A minibinder against a Solirubrobacter receiver domain

A methionine sits on a surface helix of the target, its flexible, greasy side chain surrounded by proline, valine, leucine and alanine. The target is a response regulator receiver domain-containing protein from Solirubrobacter, and the site comprises this helix and the loops beside it.

Target sequence: MPRVLIADDDPVMRMLLTAVVDNDPALELVGAAEDAPQAVELARQHGPDVVLLDVEMPGGGGPHAAREIKRLSPTTRVLALSAHATGEQRDAMETAGADGYVVKGTPPAEVAKALRGH

The starting binder has 80 residues: EEEEEEEEGEGEDDEKRIRRRVSRELQRLAAEVFRYMRDGDKRKAKEALDELKEALEENSEYAPPSHILFYEMMAEFLAQ

Predicted structure:
């Protein structure tokens, strides 16, 4: 059962993503971070199998958090969550080691599939 | 007696006050949908989602994109 960490500074997005994870019996939510430093700390603390990480967190913290999480645990999958598929943001996350991308607005079932690793 | 909760705003302060009030109301409604979803009560979750939809339409000038996204994704989720 994949253990999931989500990170997004928007409380409404955190509720939405929590609901997606909670309604999939194959997934377990282990934490929900409000910013990049908290995402890294919760990843260190909980050792998630997959992190869904908002690229649009303030201060450009998404790529930094992705890089640190991959450094701490190379086998942890990092999925970038973005409202737009911009080349610059995608390049930064890819360079930081992101393993995939999820566009905001993706149907919940497809988000859950990405988290499971399908 | 002077009302302690009244804040005299100069144009922009009034708009910020309205935006905060709308944001809190929309977040409260979103939390209600979330709670019913977590409880597994799809009927009440759908009713709460309809309430959120009405609030989004009534407050379209101030509705943050994340609340619109929340509505759309929850509607998709509950349609399954």

Every structure and every effect on binding described here is computed, and none is measured. At the start, binder helix 1 lays Gln27 and Phe34 along the target helix. Helix 3 runs from Ser66, hydrogen-bonded to target Asp10, to Phe77, against target Asn23 and Pro108. Each step modifies the best design so far, the parent, and is judged against it.

The first step is Gln27→Trp, replacing a glutamine that rests on target Pro11. It scores below the parent. The complex cannot be modelled reliably, so a poor fit for the bulky indole is only a guess.

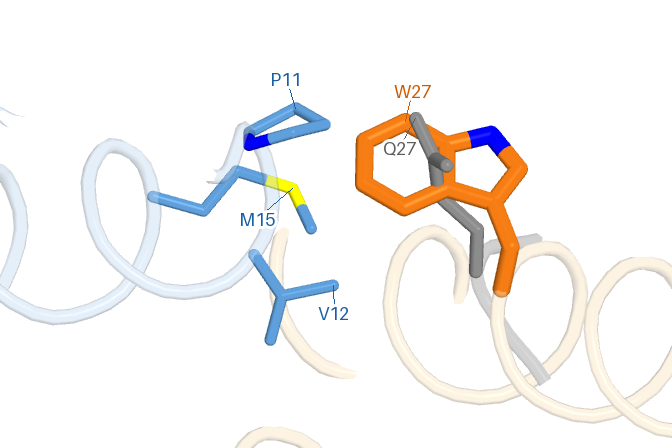
Gln27→Trp near target Pro11, Val12 and Met15, with the old side chain gray, the new one orange and target residues blue. Dashes in these pictures mark polar contacts in a single prediction; some don't hold up in repeat predictions, and the text doesn't count them.

Next, Phe34→Met comes with Gln80→Trp. Phe34 covers target Met15, Thr18 and Ala19, while the terminal Gln80 has no stable partner. The pair is predicted to be damaging. Met34 keeps only target Met15, and binder Leu69 loses target Met13. Trp80 reaches target Pro108 and Ala109, apparently too little compensation.

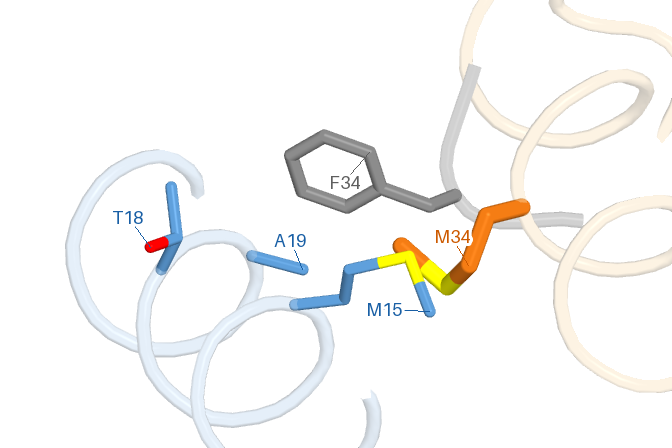
Phe34→Met beside target Met15, Thr18 and Ala19.

Phe34→Met is then paired with Leu69→Glu, replacing a helix 3 leucine that touches target Met13 and Lys104. This scores far below the parent and yields no trustworthy pose. Putting a carboxylate in a partly hydrophobic spot may compound the loss of the ring.

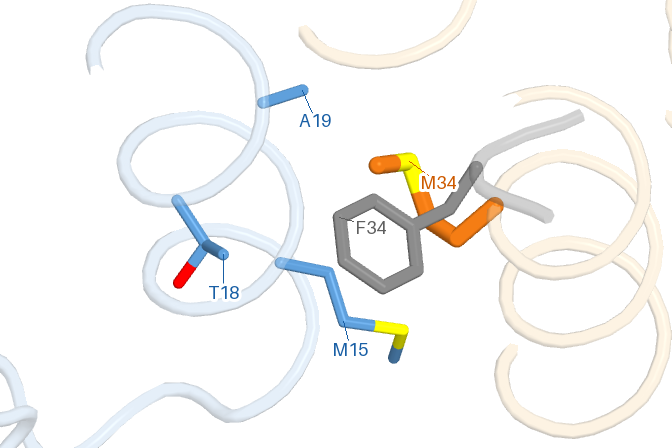
Phe34→Met with target Met15, Thr18 and Ala19.

Met37→Tyr and Phe70→Leu follow together. Met37, on helix 1, has no lasting contact, whereas Phe70 lies across target Val12, Met15 and Leu16. The result scores below the parent. Tyr37 only grazes target Asn23, and Leu70 settles on target Val12 and Met13. Nearby contacts rearrange, with the hydrogen bond to target Asp10 passing from binder Ser66 to His67. Perhaps the smaller leucine lets the binder shift.

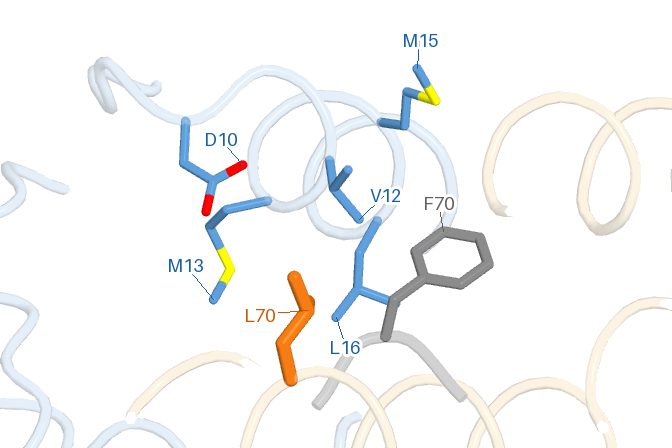
Phe70→Leu among target Asp10, Val12, Met13, Met15 and Leu16.

Ala31→Trp enlarges a helix 1 residue that just brushes target Met15. It is predicted to be tolerated, without gain, and the parent stays. The indole does lie against that methionine, so added contact need not improve a design.

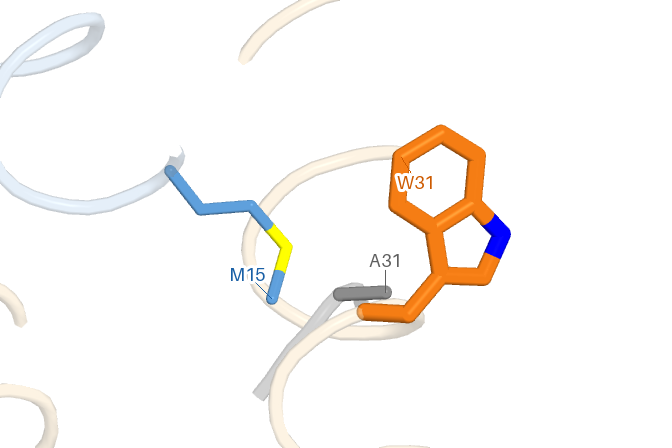
Ala31→Trp next to target Met15.

Met37→Phe returns to the unengaged helix 1 methionine. It is predicted to be advantageous and is carried forward. The ring meets target Ala19 and Asn23, probably extending the covered surface a turn beyond binder Phe34. The earlier tyrosine came with a second substitution, so it is no clean comparison.

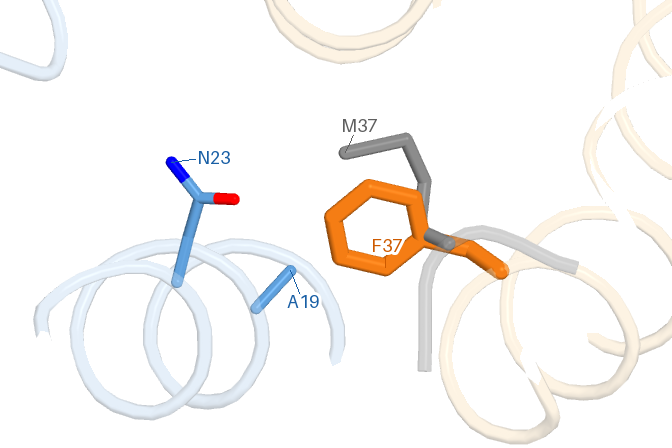
Met37→Phe beside target Ala19 and Asn23.

Leu69→Ala is next combined with Phe77→Tyr. In the new parent, Leu69 touches target Met13, Leu16, Lys104 and Gly105, and Phe77 touches target Ala19, Val20, Asn23 and Pro108. The pair is predicted to be severely damaging. Ala69 scarcely reaches target Leu16, and Tyr77 loses target Val20. Either loss of hydrophobic packing could contribute.

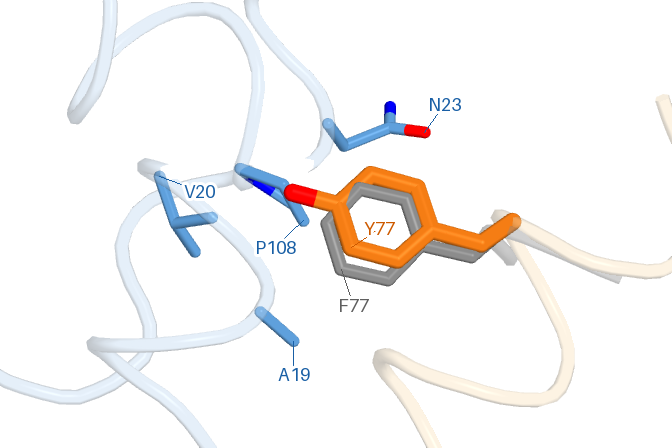
Phe77→Tyr among target Ala19, Val20, Asn23 and Pro108.

Ala30→Gly removes a methyl group at the fringe of target Met15. It scores below the parent. The glancing contact persists, but neighbouring binder Ala31 no longer packs against that methionine. Glycine may loosen helix 1.

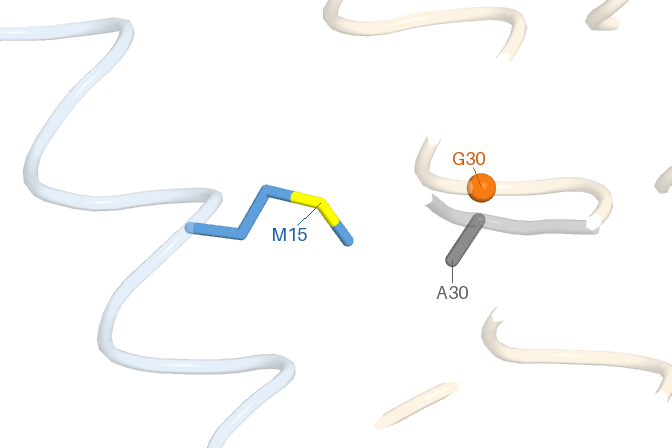
Ala30→Gly near target Met15.

Leu69→Ile and Tyr71→Glu alter the leucine spanning the target's helix and Lys104 loop, and a tyrosine with no regular target contact. Together they are predicted to be damaging. Ile69 holds target Lys104 and Gly105 but gives up Met13 and Leu16, a possible cause, while Glu71 stays out of the interface.

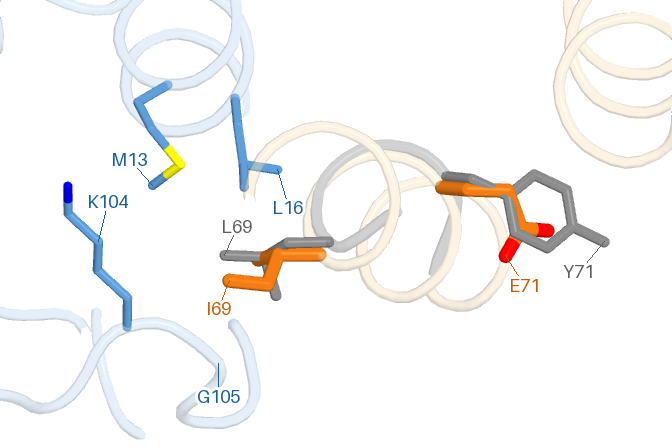
Leu69→Ile and Tyr71→Glu with target Met13, Leu16, Lys104 and Gly105.

Glu72→Arg reverses a charge on helix 3 that has no steady target partner. It scores about level with the parent and is not kept. The arginine finds no partner either, which likely explains the indifference.

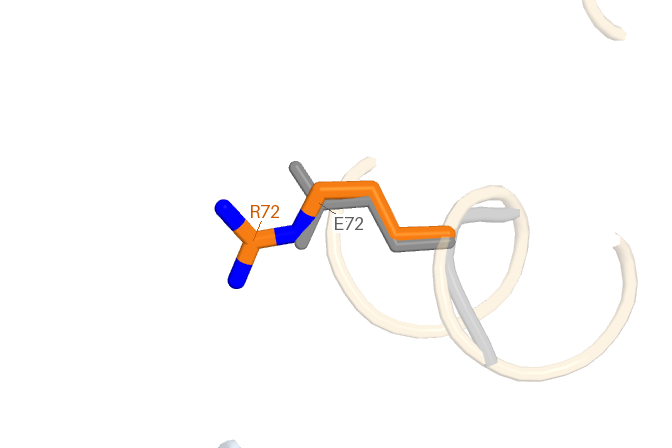
Glu72→Arg, with no target residue close enough to draw.

Met73→Asn puts a short, polar side chain where methionine touches target Leu16 and Pro108. It scores above the parent and joins Phe37 in the design. Asn73 touches the same residues, so the contacts do not explain the gain.

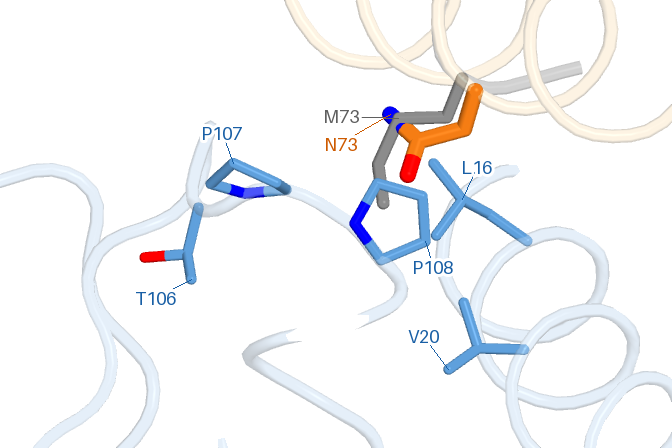
Met73→Asn among target Leu16, Val20, Thr106, Pro107 and Pro108.

Phe34→Trp enlarges the ring lying over target Met15, Thr18 and Ala19. The substitution is predicted to be damaging. Its partners are unchanged and offer no explanation, though phenylalanine may match the surface's shape better.

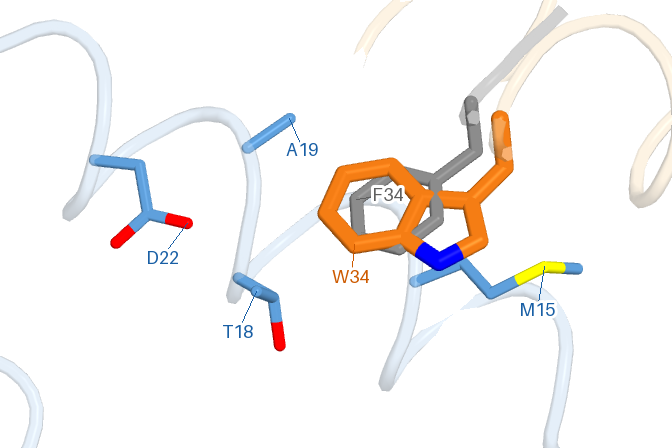
Phe34→Trp beside target Met15, Thr18, Ala19 and Asp22.

Leu69→Ile now comes alone, at the leucine touching target Met13, Leu16, Lys104 and Gly105. It scores far below the parent. Ile69 retains only target Gly105, and binder Glu76 loses target Pro108. In this background, branching close to the backbone may seat helix 3 poorly.

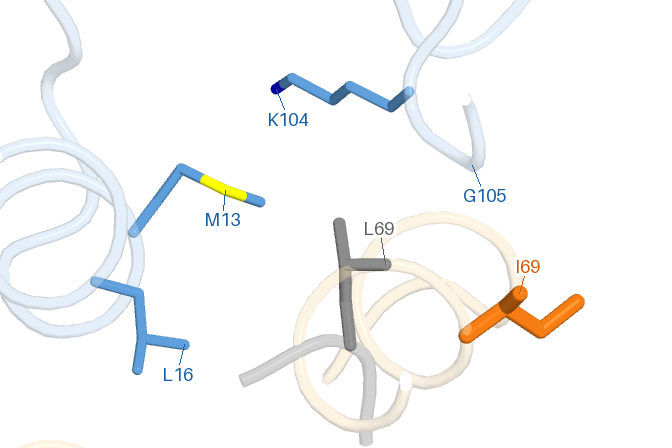
Leu69→Ile with target Met13, Leu16, Lys104 and Gly105.

Phe34→Leu and Phe77→Glu then replace two rings, the first over target Met15, Thr18 and Ala19, the second against target Ala19, Val20, Asn23 and Pro108. The pair is predicted to be severely damaging, and the binder cannot be placed with any certainty. A charge on that largely nonpolar patch is a plausible cause, but its effect cannot be separated from the leucine's.

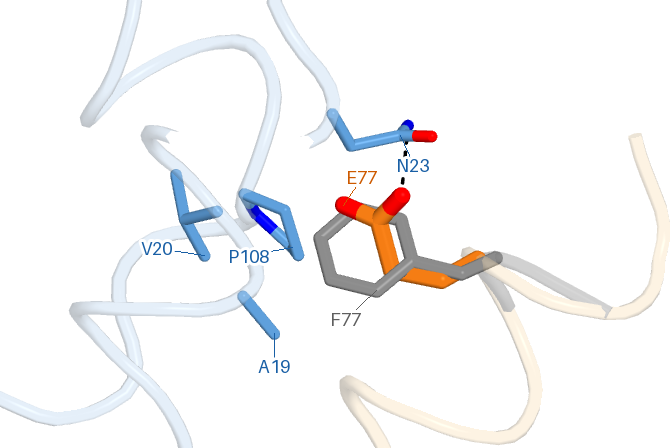
Phe77→Glu among target Ala19, Val20, Asn23 and Pro108.

Leu69→Trp with Asn73→Arg enlarges both the leucine on target Met13, Leu16, Lys104 and Gly105 and the asparagine on target Leu16 and Pro108. The combination scores below the parent. Trp69 trades target Leu16 for Ala83, and Arg73 adds a hydrogen bond to the backbone of target Gly105. Binder Glu76 loses target Pro108, suggesting that the bulk displaces helix 3.

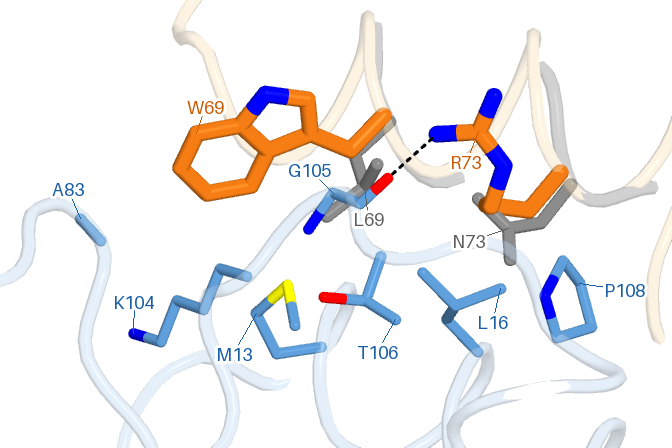
Leu69→Trp and Asn73→Arg with target Met13, Leu16, Ala83, Lys104, Gly105, Thr106 and Pro108.

Leu69→Ile returns alongside Phe77→Ile, changing that same leucine and the ring against target Ala19, Val20, Asn23 and Pro108. The pair is predicted to be advantageous, and both are kept. Ile69 touches only target Lys104 and Gly105, while Ile77 retains the ring's partners. Elsewhere, binder Asn73 gains a hydrogen bond to the backbone of target Thr106, Met74 meets target Leu16, and Gln80 hydrogen-bonds to target Asn23. Since Leu69→Ile alone scores far below this same parent, the smaller residue at 77 may let helix 3 settle in a way that accommodates it.

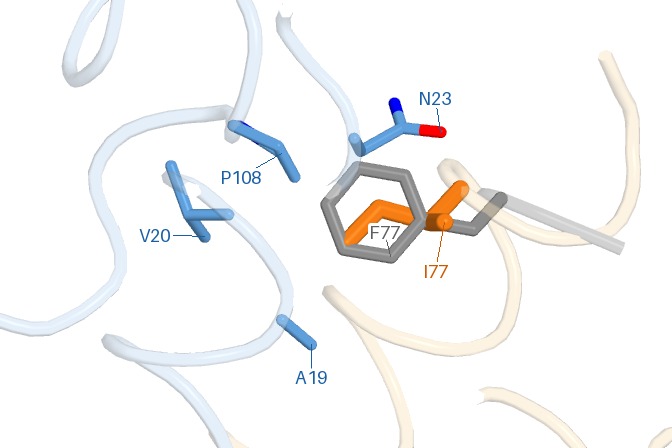
Phe77→Ile among target Ala19, Val20, Asn23 and Pro108.

This is the best design of the run. It carries Met37→Phe, Leu69→Ile, Met73→Asn and Phe77→Ile, scores far above the start, and has a confidently predicted interface.

Final sequence: EEEEEEEEGEGEDDEKRIRRRVSRELQRLAAEVFRYFRDGDKRKAKEALDELKEALEENSEYAPPSHIIFYENMAEILAQ

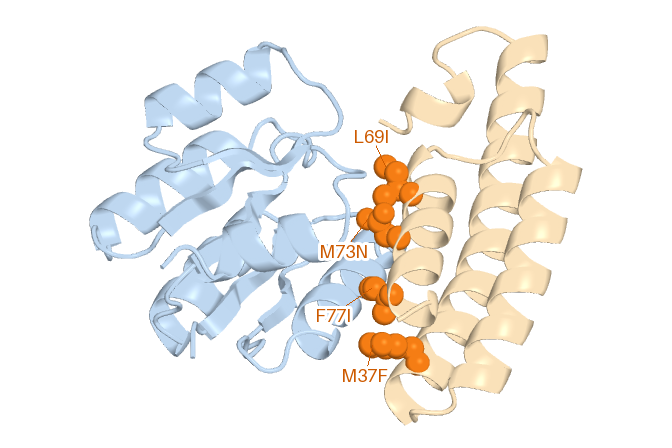
The final complex, with the target pale blue, the binder pale orange and the side chains that differ from the start as orange spheres.

The predictions favor a binder that covers the target helix from Val12 to Asn23 with hydrophobic side chains of the right size. Phenylalanine is preferred at binder positions 34 and 37, and probably at 70, whose replacement is never tested alone. On helix 3, they favor asparagine at 73, within reach of the target's loop backbone, and aliphatic residues at 69 and 77 chosen together: isoleucine at 69 scores well only with isoleucine at 77. Polar contacts line the rim, with binder Ser66 and Gln80 hydrogen-bonded to target Asp10 and Asn23 respectively, and binder Arg38 salt-bridged to target Asp22. The predictions disfavor tryptophan at 27 or 34 and glycine at 30. On the weaker evidence of paired substitutions, they also argue against losing the ring at 34, a very small or very large residue at 69, and a negative charge at 69 or 77.